# Mutating a nanobody against a tetratricopeptide repeat protein

The target was a tetratricopeptide repeat-containing protein from Selenomonas ruminantium, possibly a single domain of it: MNDSKEVAAYFNRGVCYMQMKSYTNALNDFNVAITINPKFANGYLYYMRGNTYGILGDFDKAIVDHKKALEINPNFEEARRSLQADYENMKMRG

The starting binder was a 121-residue nanobody: QVQLVESGGGLVQAGGSLRLSCAASGFTLSNHDVAWYRQAPGKEREWVAAINFIGGGTRYADSVKGRFTISRDNAKNTVYLQMNSLKPEDTAVYYCNVKRVSEGGVLENYWGQGTQVTVSA

The predicted pose of the binder on its target:
């Protein structure tokens, strides 16, 4: 099985769903992609799911995912900045 | 051909303003996060600002917050960095950056060539 091609298809559809503001469908696709290859795109997959959780106000799940992105790719500056924002948003909740 | 091209740099006196542009070709910015970085001589490249494609969220480095504004125009496939109240410390080459995922699942960084901003005292 070519995991890269299959994972890329779910990832790309998830991104399209995010652009359409169809966040539940985006999460479903990102979940499938993570199940197949959790290290896909060197942490970008977790970064995108974390961003989706953040938009939905689920900051604790956003934190988990952005931390996972940084575990996979410590040089992922966008994930680091998003994690900082997650902590700030969680403190202010509301 | 995927390209990012920065423009709008130049020489400006302290307190002045510049607007940088980052134009993309070969892909659409509407589904990509875009970041601005800068690199002063002898220093490492540092993150300045970013705009998410989802929700239009913006983030700024503490050193530029309140002075710089990032925005996007999806119809022009372009992201802007409005820089106000410029200081000599803002002197650097400014780069825009987009991360994209290849068909093979590789996370690729795309950078422009950079545009020089020089702020005189």
């Amino acid at each position: 099985m070519n995991d890269s091609k299959e994972v890329a298809a779910y990832f790309n559809r998830g991104v399209c769903y995010m652009q359409m503001k169809s966040y539940t469908n985006a999460l479903n696709d990102f979940n499938v992609a993570i199940t197949i290859n959790p290290k896909f795109a060197n942490g970008y997959l977790y970064y995108m799911r974390g961003n989706t959780y953040g938009i939905l106000g689920d900051f604790d799940k956003a934190i988990v995912d952005h931390k996972k992105a940084l575990e996979i790719n410590p040089n992922f500056e966008e994930a680091r900045r998003s994690l900082q924002a997650d902590y700030e948003n969680m403190k202010m909740r509301g | 051909q995927v390209q990012l091209v920065e423009s709008g740099g130049g020489l400006v006196q302290a307190g002045g303003s510049l607007r940088l542009s980052c134009a993309a070709s070969g892909f659409t910015l509407s589904n990509h996060d875009v970041a601005w970085y800068r690199q002063a001589p002898g220093k490492e490249r540092e993150w300045v600002a970013a705009i998410n494609f989802i929700g239009g969220g913006t983030r700024y480095a503490d050193s530029v917050k309140g002075r710089f504004t990032i925005s996007r125009d999806n119809a022009k496939n372009t992201v802007y960095l409005q820089m106000n109240s410029l200081k000599p410390e803002d002197t650097a080459v400014y780069y825009c950056n987009v991360k994209r995922v290849s068909e093979g699942g590789v996370l690729e960084n795309y950078w422009g060539q950079g545009t020089q901003v020089t702020v005189s005292a």

The site spanned several target helices and their connecting loops. The binder's CDR2 lay against a largely nonpolar patch around target Val15, Met18 and Ile55, while CDR1 hydrogen-bonded to target Gln19 and Tyr47. CDR3 covered the region around target Ala41 and Tyr44 and formed a salt bridge with target Glu78.

Numbering is sequential along each chain and follows no antibody scheme. All structures and binding outcomes here were computed rather than measured.

## Round 1: position 50

The first mutation was alanine 50 to valine, at a CDR2 position with no stable target contact. It was predicted to hurt binding, so the starting design remained the current lead. Valine found no steady partner either, and binder Trp47 lost its contact with target Glu77. The branched side chain may have disturbed its neighbours while offering nothing in this pose.

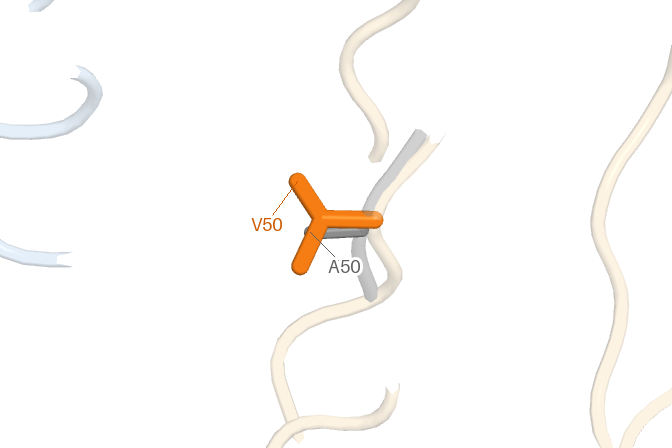
Alanine 50 to valine, with the old side chain gray and the new one orange; target residues, blue in other close-ups, are too distant to appear. In every panel, a dashed line is a polar contact in that particular model; the text goes by what most predictions agree on, which may be fewer bonds.

## Round 2: positions 53 and 107

Phenylalanine 53 to tryptophan was paired with leucine 107 to tyrosine. Phe53 had rested on target Val15, Met18, Gln19 and Met48, and Leu107 on target Ala41, Asn42 and Tyr44. Bearing both mutations, the nanobody was expected to bind far less strongly.

The larger rings kept those partners, but the backbone hydrogen bond between binder Gly105 and target Ala41 disappeared. Extra bulk may have displaced CDR3, though neither mutation can be blamed individually.

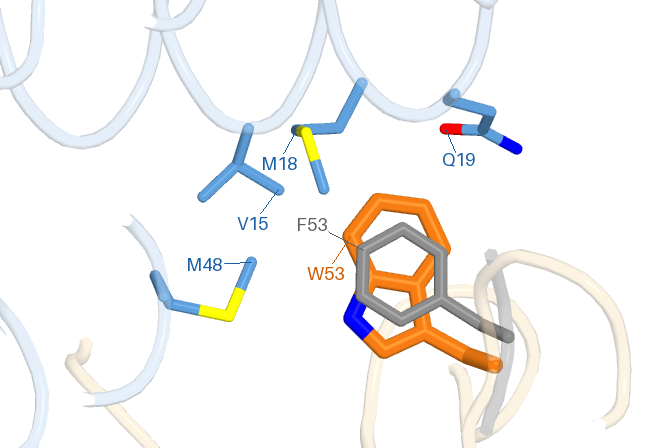
Phenylalanine 53 to tryptophan, beside target Val15, Met18, Gln19 and Met48.

## Round 3: positions 52 and 53

Asparagine 52 to isoleucine and phenylalanine 53 to methionine changed adjacent CDR2 residues, one grazing target Tyr47 and the other covering the target's Met18 patch. The pair was predicted to roughly preserve affinity and was not adopted.

Ile52 brushed target Tyr47 and Asn51, and Met53 only skimmed the patch. Binder Asp33 gained packing against target Tyr47, perhaps offsetting the loss of the ring.

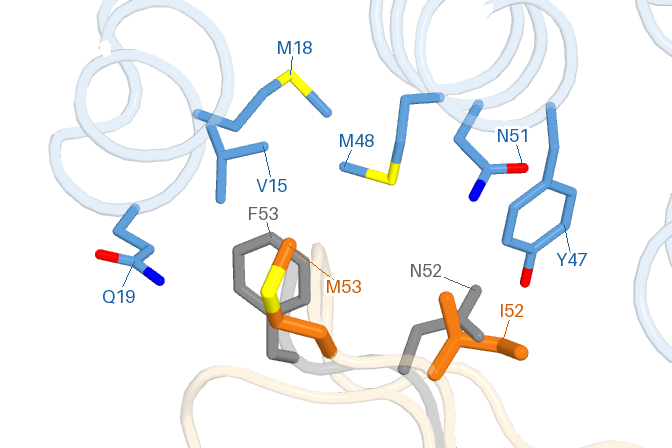
Phenylalanine 53 to methionine and asparagine 52 to isoleucine, with target Val15, Met18, Gln19, Tyr47, Met48 and Asn51.

## Round 4: positions 30 and 107

Next came serine 30 to glycine with leucine 107 to glutamate. The serine had hydrogen-bonded to target Gln19, and the leucine had lain against target Ala41, Asn42 and Tyr44. The computed verdict was strongly detrimental.

The binder could not be placed reliably, leaving no contacts to interpret. Removing a hydroxyl and putting a charge at a packing position were both plausible costs.

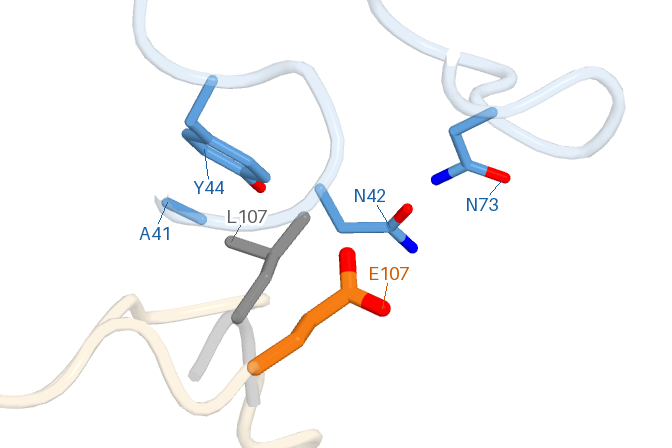
Leucine 107 to glutamate, with target Ala41, Asn42, Tyr44 and Asn73.

## Round 5: positions 30 and 52

Serine 30 to proline and asparagine 52 to glutamate replaced the hydrogen-bond partner of target Gln19 and a slight contact with target Tyr47. In the prediction, this variant performed far worse than the current lead.

Pro30 held no lasting contact, and Glu52 only just reached target Ser82. The binder shifted, separating its Trp47 from target Glu77 and its Phe53 from target Met18. Either proline's backbone constraint or the new charge could have contributed.

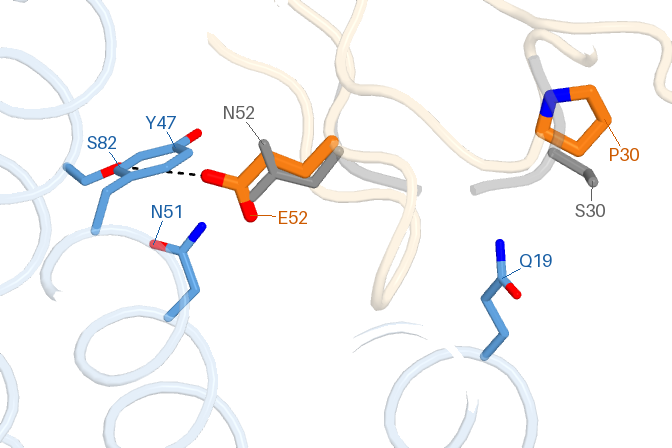
Asparagine 52 to glutamate and serine 30 to proline, with target Gln19, Tyr47, Asn51 and Ser82.

## Round 6: positions 54 and 106

Isoleucine 54 to tyrosine came with valine 106 to threonine. Ile54 had touched target Met18, Gln19, Tyr23 and Ile55, whereas Val106 had no consistent partner. The pair helped predicted binding, and this variant became the current lead.

Tyr54 lay against target Met18 and Asn51 and hydrogen-bonded to the latter, while Thr106 stayed unengaged. A ring with a polar tip plausibly suited this mixed surface, although this round alone could not separate the two mutations.

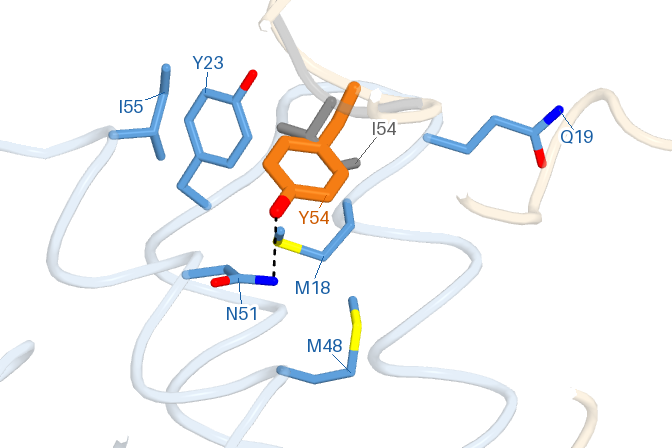
Isoleucine 54 to tyrosine, among target Met18, Gln19, Tyr23, Met48, Asn51 and Ile55.

## Round 7: position 52

Asparagine 52 to serine shortened a side chain that only brushed target Tyr47. Modelled affinity was about the same, and the lead was retained.

Ser52 had no stable contact. Elsewhere, binder Asn31 met target Gln19, binder Tyr37 met target Glu77, and binder Tyr54 gained a backbone hydrogen bond with target Tyr23. These additions brought no evident benefit.

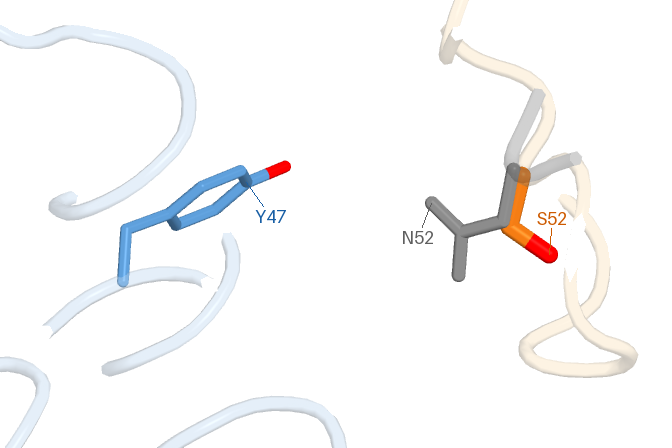
Asparagine 52 to serine, near target Tyr47.

## Round 8: positions 54 and 105

Tyrosine 54 to tryptophan was combined with glycine 105 to arginine. Tyr54 had contacted target Met18 and hydrogen-bonded to target Asn51, while Gly105 bonded backbone to backbone with target Ala41. The prediction judged the combination detrimental.

Arg105 preserved the backbone bond. Trp54 spread over target Met18, Met48, Asn51 and Ile55 and made a backbone hydrogen bond with Tyr23, but lost the bond to Asn51. Binder Trp47 and Arg59 also left target Glu77 and Ser82, respectively. Broader packing apparently did not repay those losses, or the loss of glycine's flexibility.

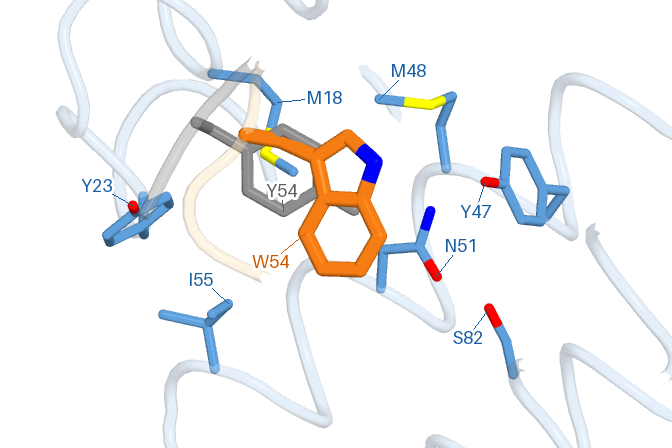
Tyrosine 54 to tryptophan, with target residues including Met18, Tyr23, Met48, Asn51 and Ile55.

## Round 9: positions 33 and 107

Aspartate 33 to asparagine accompanied leucine 107 to glycine. Asp33 had hydrogen-bonded to target Tyr47, and Leu107 had covered target Ala41 and Tyr44. The variant was computed to perform far worse than the current lead.

No trustworthy arrangement of the complex emerged. Removing the leucine side chain may have loosened CDR3, but neutralizing the aspartate could also have mattered.

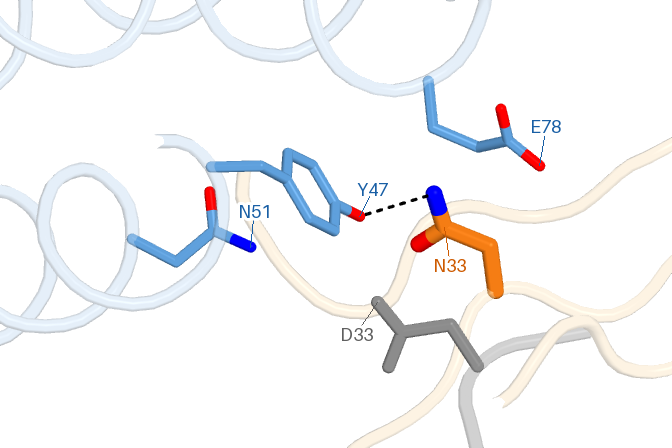
Aspartate 33 to asparagine, with target Tyr47, Asn51 and Glu78.

## Round 10: position 54

Tyrosine 54 to isoleucine restored the original residue in place of the ring touching target Met18 and Asn51, leaving binder Thr106 intact. The reversion hurt predicted binding.

Ile54 contacted target Met18, Tyr23 and Ile55, but its side chain could not hydrogen-bond to Asn51. This isolated position 54 and supported tyrosine as the useful change in round 6.

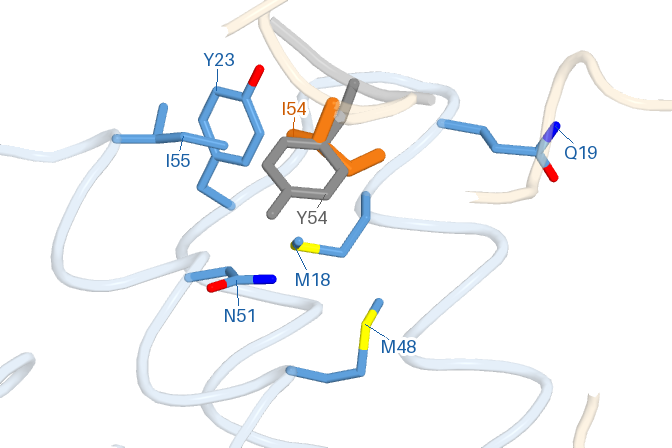
Tyrosine 54 to isoleucine, among target Met18, Gln19, Tyr23, Met48, Asn51 and Ile55.

## Round 11: positions 50 and 52

Alanine 50 to valine and asparagine 52 to serine were now tried together. Ala50 still lacked a steady partner, and Asn52 grazed target Tyr47. With both mutations, the nanobody was predicted to bind more strongly, and it became the current lead.

The binder settled into a different pose, with Val50 against target Arg81 and Ser52 lightly touching it. Binder Asp33 traded its hydrogen bond to target Tyr47 for a salt bridge with Arg81 and packing against Glu78, and binder Tyr54 reached target Gly54. Binder Ser30 and Trp47 let go of target Gln19 and Glu77, respectively.

Neither mutation had helped alone, although valine had been tested before Tyr54 arrived. Perhaps the smaller serine permitted a pose in which valine became useful.

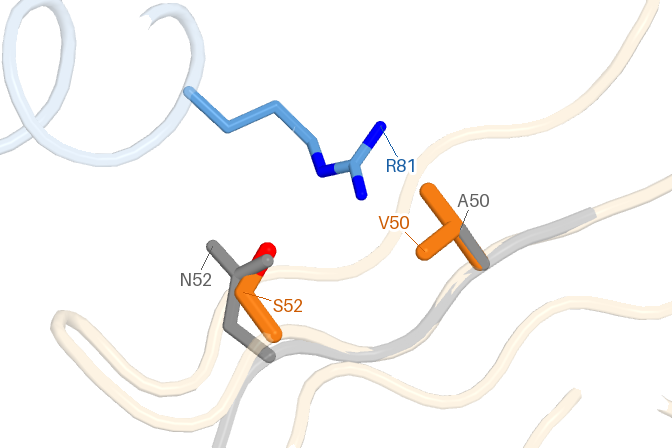
Alanine 50 to valine and asparagine 52 to serine near target Arg81, with the old binder superposed on the new pose.

## Round 12: position 53

Phenylalanine 53 to proline replaced a ring that now rested on target Met18 and Asn51. The mutation was predicted to lower affinity sharply.

Pro53 made no sustained contact. Binder Asp33 regained its bond to target Tyr47, but binder Tyr54 lost both its packing against target Ala85 and its hydrogen bond to target Asn89. Proline probably removed useful surface and also distorted the loop presenting the tyrosine.

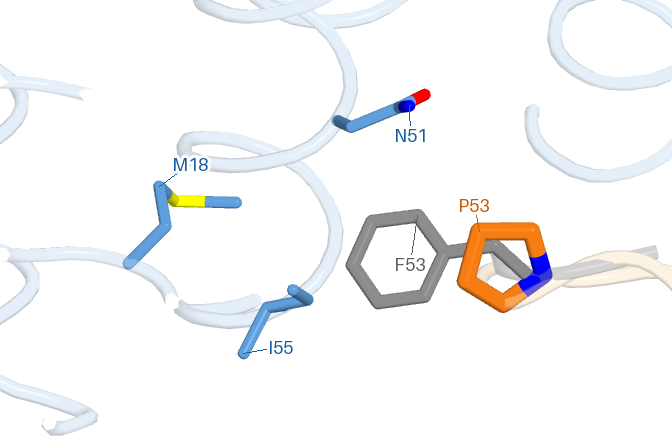
Phenylalanine 53 to proline, beside target Met18, Asn51 and Ile55.

## Round 13: position 99

Lysine 99 to arginine altered the CDR3 residue that lay along target Phe76 and Glu78 and formed a salt bridge with the latter. The computed verdict was unfavorable.

Arg99 kept the bridge but lost Phe76, and the pose moved. Some earlier contacts returned, including binder Ser30 with target Gln19, while binder Asp33 and Val50 both disengaged from target Arg81. The broader guanidinium group seemingly fitted this pose less well despite carrying the same charge.

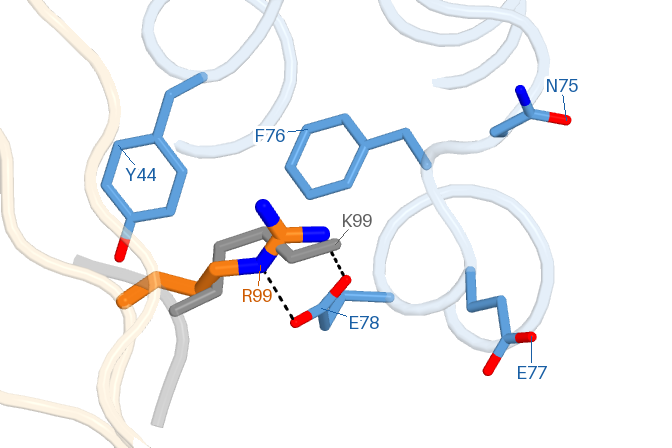
Lysine 99 to arginine, with target Tyr44, Asn75, Phe76, Glu77 and Glu78.

## Round 14: positions 59 and 107

Arginine 59 to lysine was paired with leucine 107 to tyrosine. Arg59 had marginal contact with target Arg81, and Leu107 now sat against target Tyr44 and Phe76. The modelled variant performed worse than the current lead.

Lys59 hydrogen-bonded to target Gln84, and Tyr107 kept the leucine's partners while adding a hydrogen bond to target Glu78. However, binder Lys99 lost its salt bridge to that glutamate and its contact with target Phe76. The tyrosine may have competed with Lys99, though its effect was not isolated.

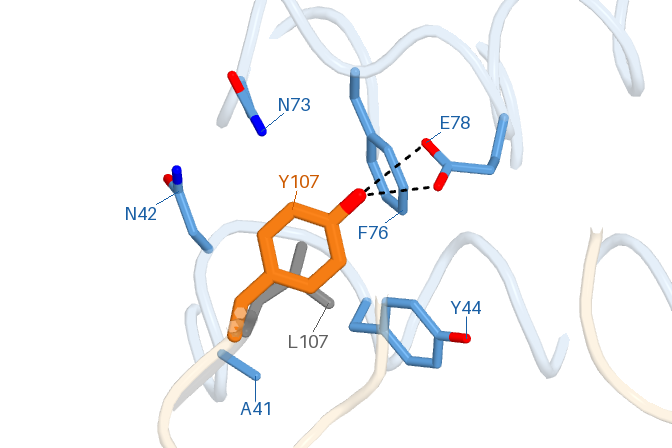
Leucine 107 to tyrosine, with target residues including Tyr44, Phe76 and Glu78.

## Round 15: position 31

Asparagine 31 to valine changed a CDR1 residue that skimmed target Val15, Met18 and Gln19. It helped predicted binding and was carried forward into the current lead.

Val31 sat against target Met18 and Gln19, and neighbouring binder His32 gained a hydrogen bond to target Tyr44. A compact nonpolar side chain probably matched the methionine and the glutamine's aliphatic stem better than an amide had.

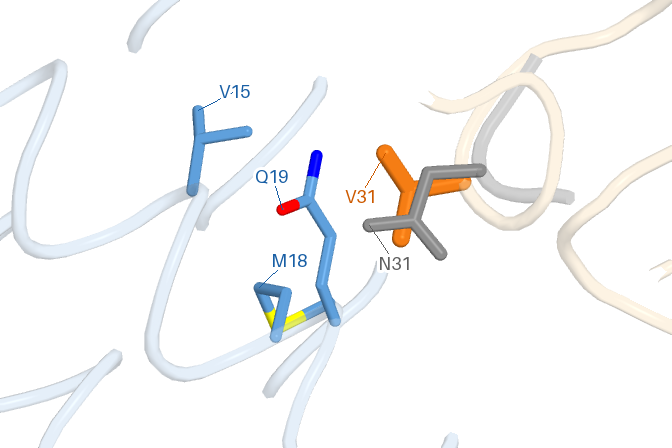
Asparagine 31 to valine, beside target Val15, Met18 and Gln19.

## Round 16: positions 31 and 54

Valine 31 to leucine came with tyrosine 54 to isoleucine. Val31 had touched target Met18 and Gln19. Tyr54 by now lay among target Asn51, Gly54, Ile55, His66, Ser82, Ala85 and Asp86, hydrogen-bonding to Asp86 and Asn89. The double mutant was expected to bind much less strongly.

Leu31 kept the valine's partners, but Ile54 reached only target Asn51 and Ile55, and binder His32 lost its bond to target Tyr44. Losing tyrosine's reach and hydroxyl was a likely cost, consistent with round 10, although leucine may have added to it.

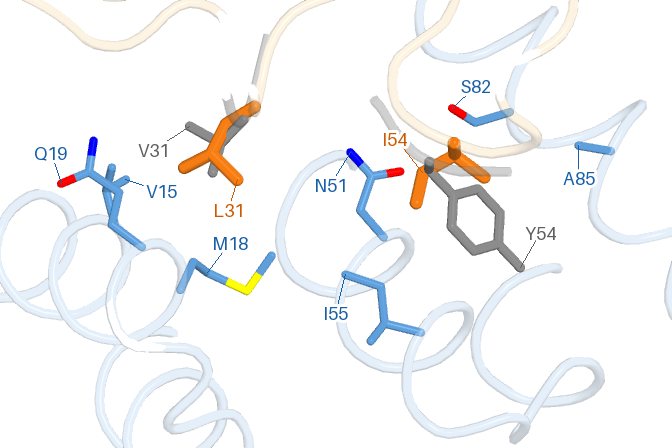
Tyrosine 54 to isoleucine and valine 31 to leucine, with target residues including Met18, Gln19, Asn51, Ile55 and Ala85.

## Round 17: positions 54 and 99

Tyrosine 54 to arginine and lysine 99 to tyrosine replaced the residue bonded to target Asp86 and Asn89 and the one bridging to target Glu78. The pair was predicted to lower affinity greatly.

The binder's placement was too uncertain for contacts to explain the result. Changing an aromatic anchor and a charged anchor together may have left too little to orient it.

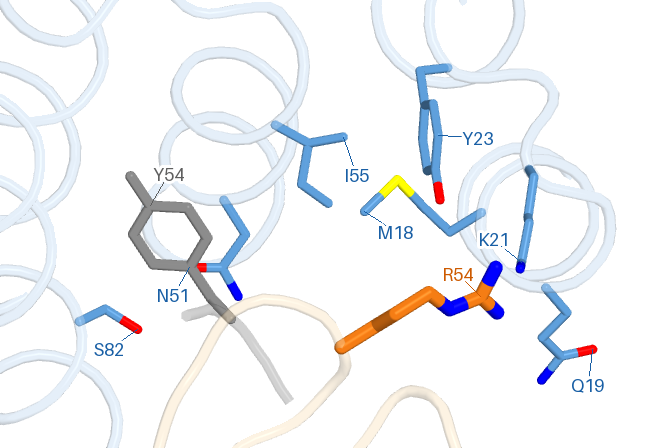
Tyrosine 54 to arginine, with the variant superposed on the earlier design's pose near target residues including Met18, Asn51, Ile55 and Ser82.

## Round 18: positions 50 and 99

Valine 50 to alanine was combined with lysine 99 to proline. Val50 had leaned on target Arg81, while Lys99 engaged target Phe76 and Glu78. The computed verdict was detrimental, and the lead stood.

Ala50 just reached target Glu78, and Pro99 made a backbone hydrogen bond with target Tyr44. Binder Ser52 and Asp33 gained hydrogen bonds to target Glu78 and Tyr47, respectively, but Asp33 lost its bridge to Arg81 and sat close to the like-charged Glu78. Binder His32 and Tyr54 also lost contacts. Exchanging salt bridges for charge repulsion plausibly outweighed the gains.

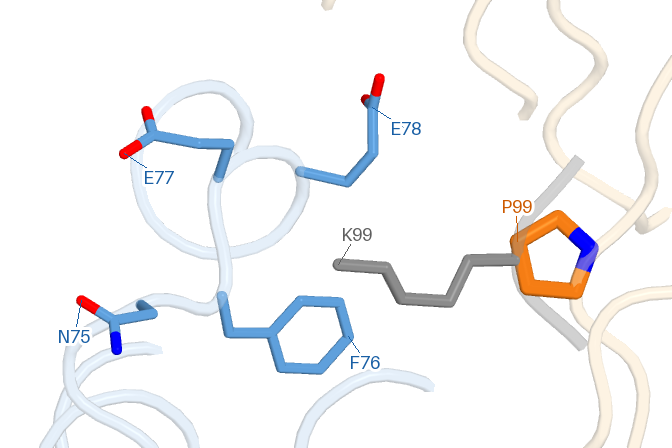
Lysine 99 to proline, with target Asn75, Phe76, Glu77 and Glu78.

## The resulting design

The best design overall came from round 15: QVQLVESGGGLVQAGGSLRLSCAASGFTLSVHDVAWYRQAPGKEREWVAVISFYGGGTRYADSVKGRFTISRDNAKNTVYLQMNSLKPEDTAVYYCNVKRVSEGGTLENYWGQGTQVTVSA

It carried asparagine 31 to valine, alanine 50 to valine, asparagine 52 to serine, isoleucine 54 to tyrosine and valine 106 to threonine. It was predicted to bind far better than the starting nanobody, and its interface was modelled with confidence.

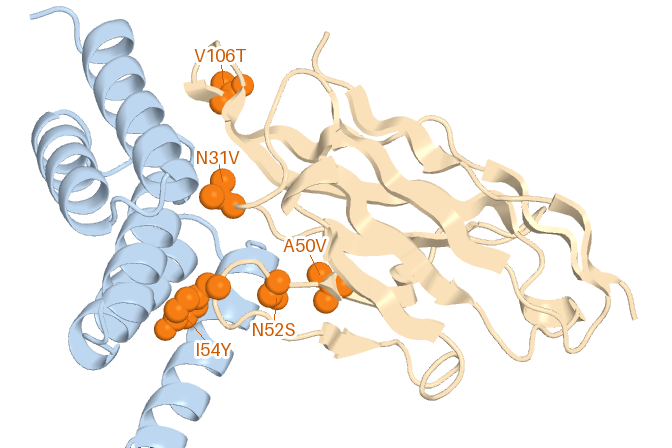
The whole final complex, with the target pale blue, the binder pale orange and the side chains that differ from the start as orange spheres.

## What this target wants from a binder

The predictions favored tyrosine at binder position 54, with its ring between target helices and hydrogen bonds to target Asp86 and Asn89. They also favored nonpolar cover over target Met18, supplied by binder Val31 and Phe53, although methionine at 53 was tolerated in an early double mutant. Binder Val50 and the small Ser52 were favored as a pair, while Thr106 had no demonstrated benefit.

The preferred pose matched charges, setting binder Asp33 against target Arg81 and binder Lys99 against target Glu78, with binder Arg59 hydrogen-bonded to target Gln84 nearby. Aliphatic binder residues covered the target's aromatic surface: Val101 met target Phe11, Phe40 and Tyr44, and Leu107 met target Tyr44 and Phe76.

In the binder, the predictions disfavored proline at 53, isoleucine at 54 and even the conservative arginine at 99. Every variant replacing Leu107 also fared worse, though each carried a second mutation. Larger rings and extra hydrogen bonds were generally poor trades in these models when they came at the expense of an existing salt bridge or backbone bond.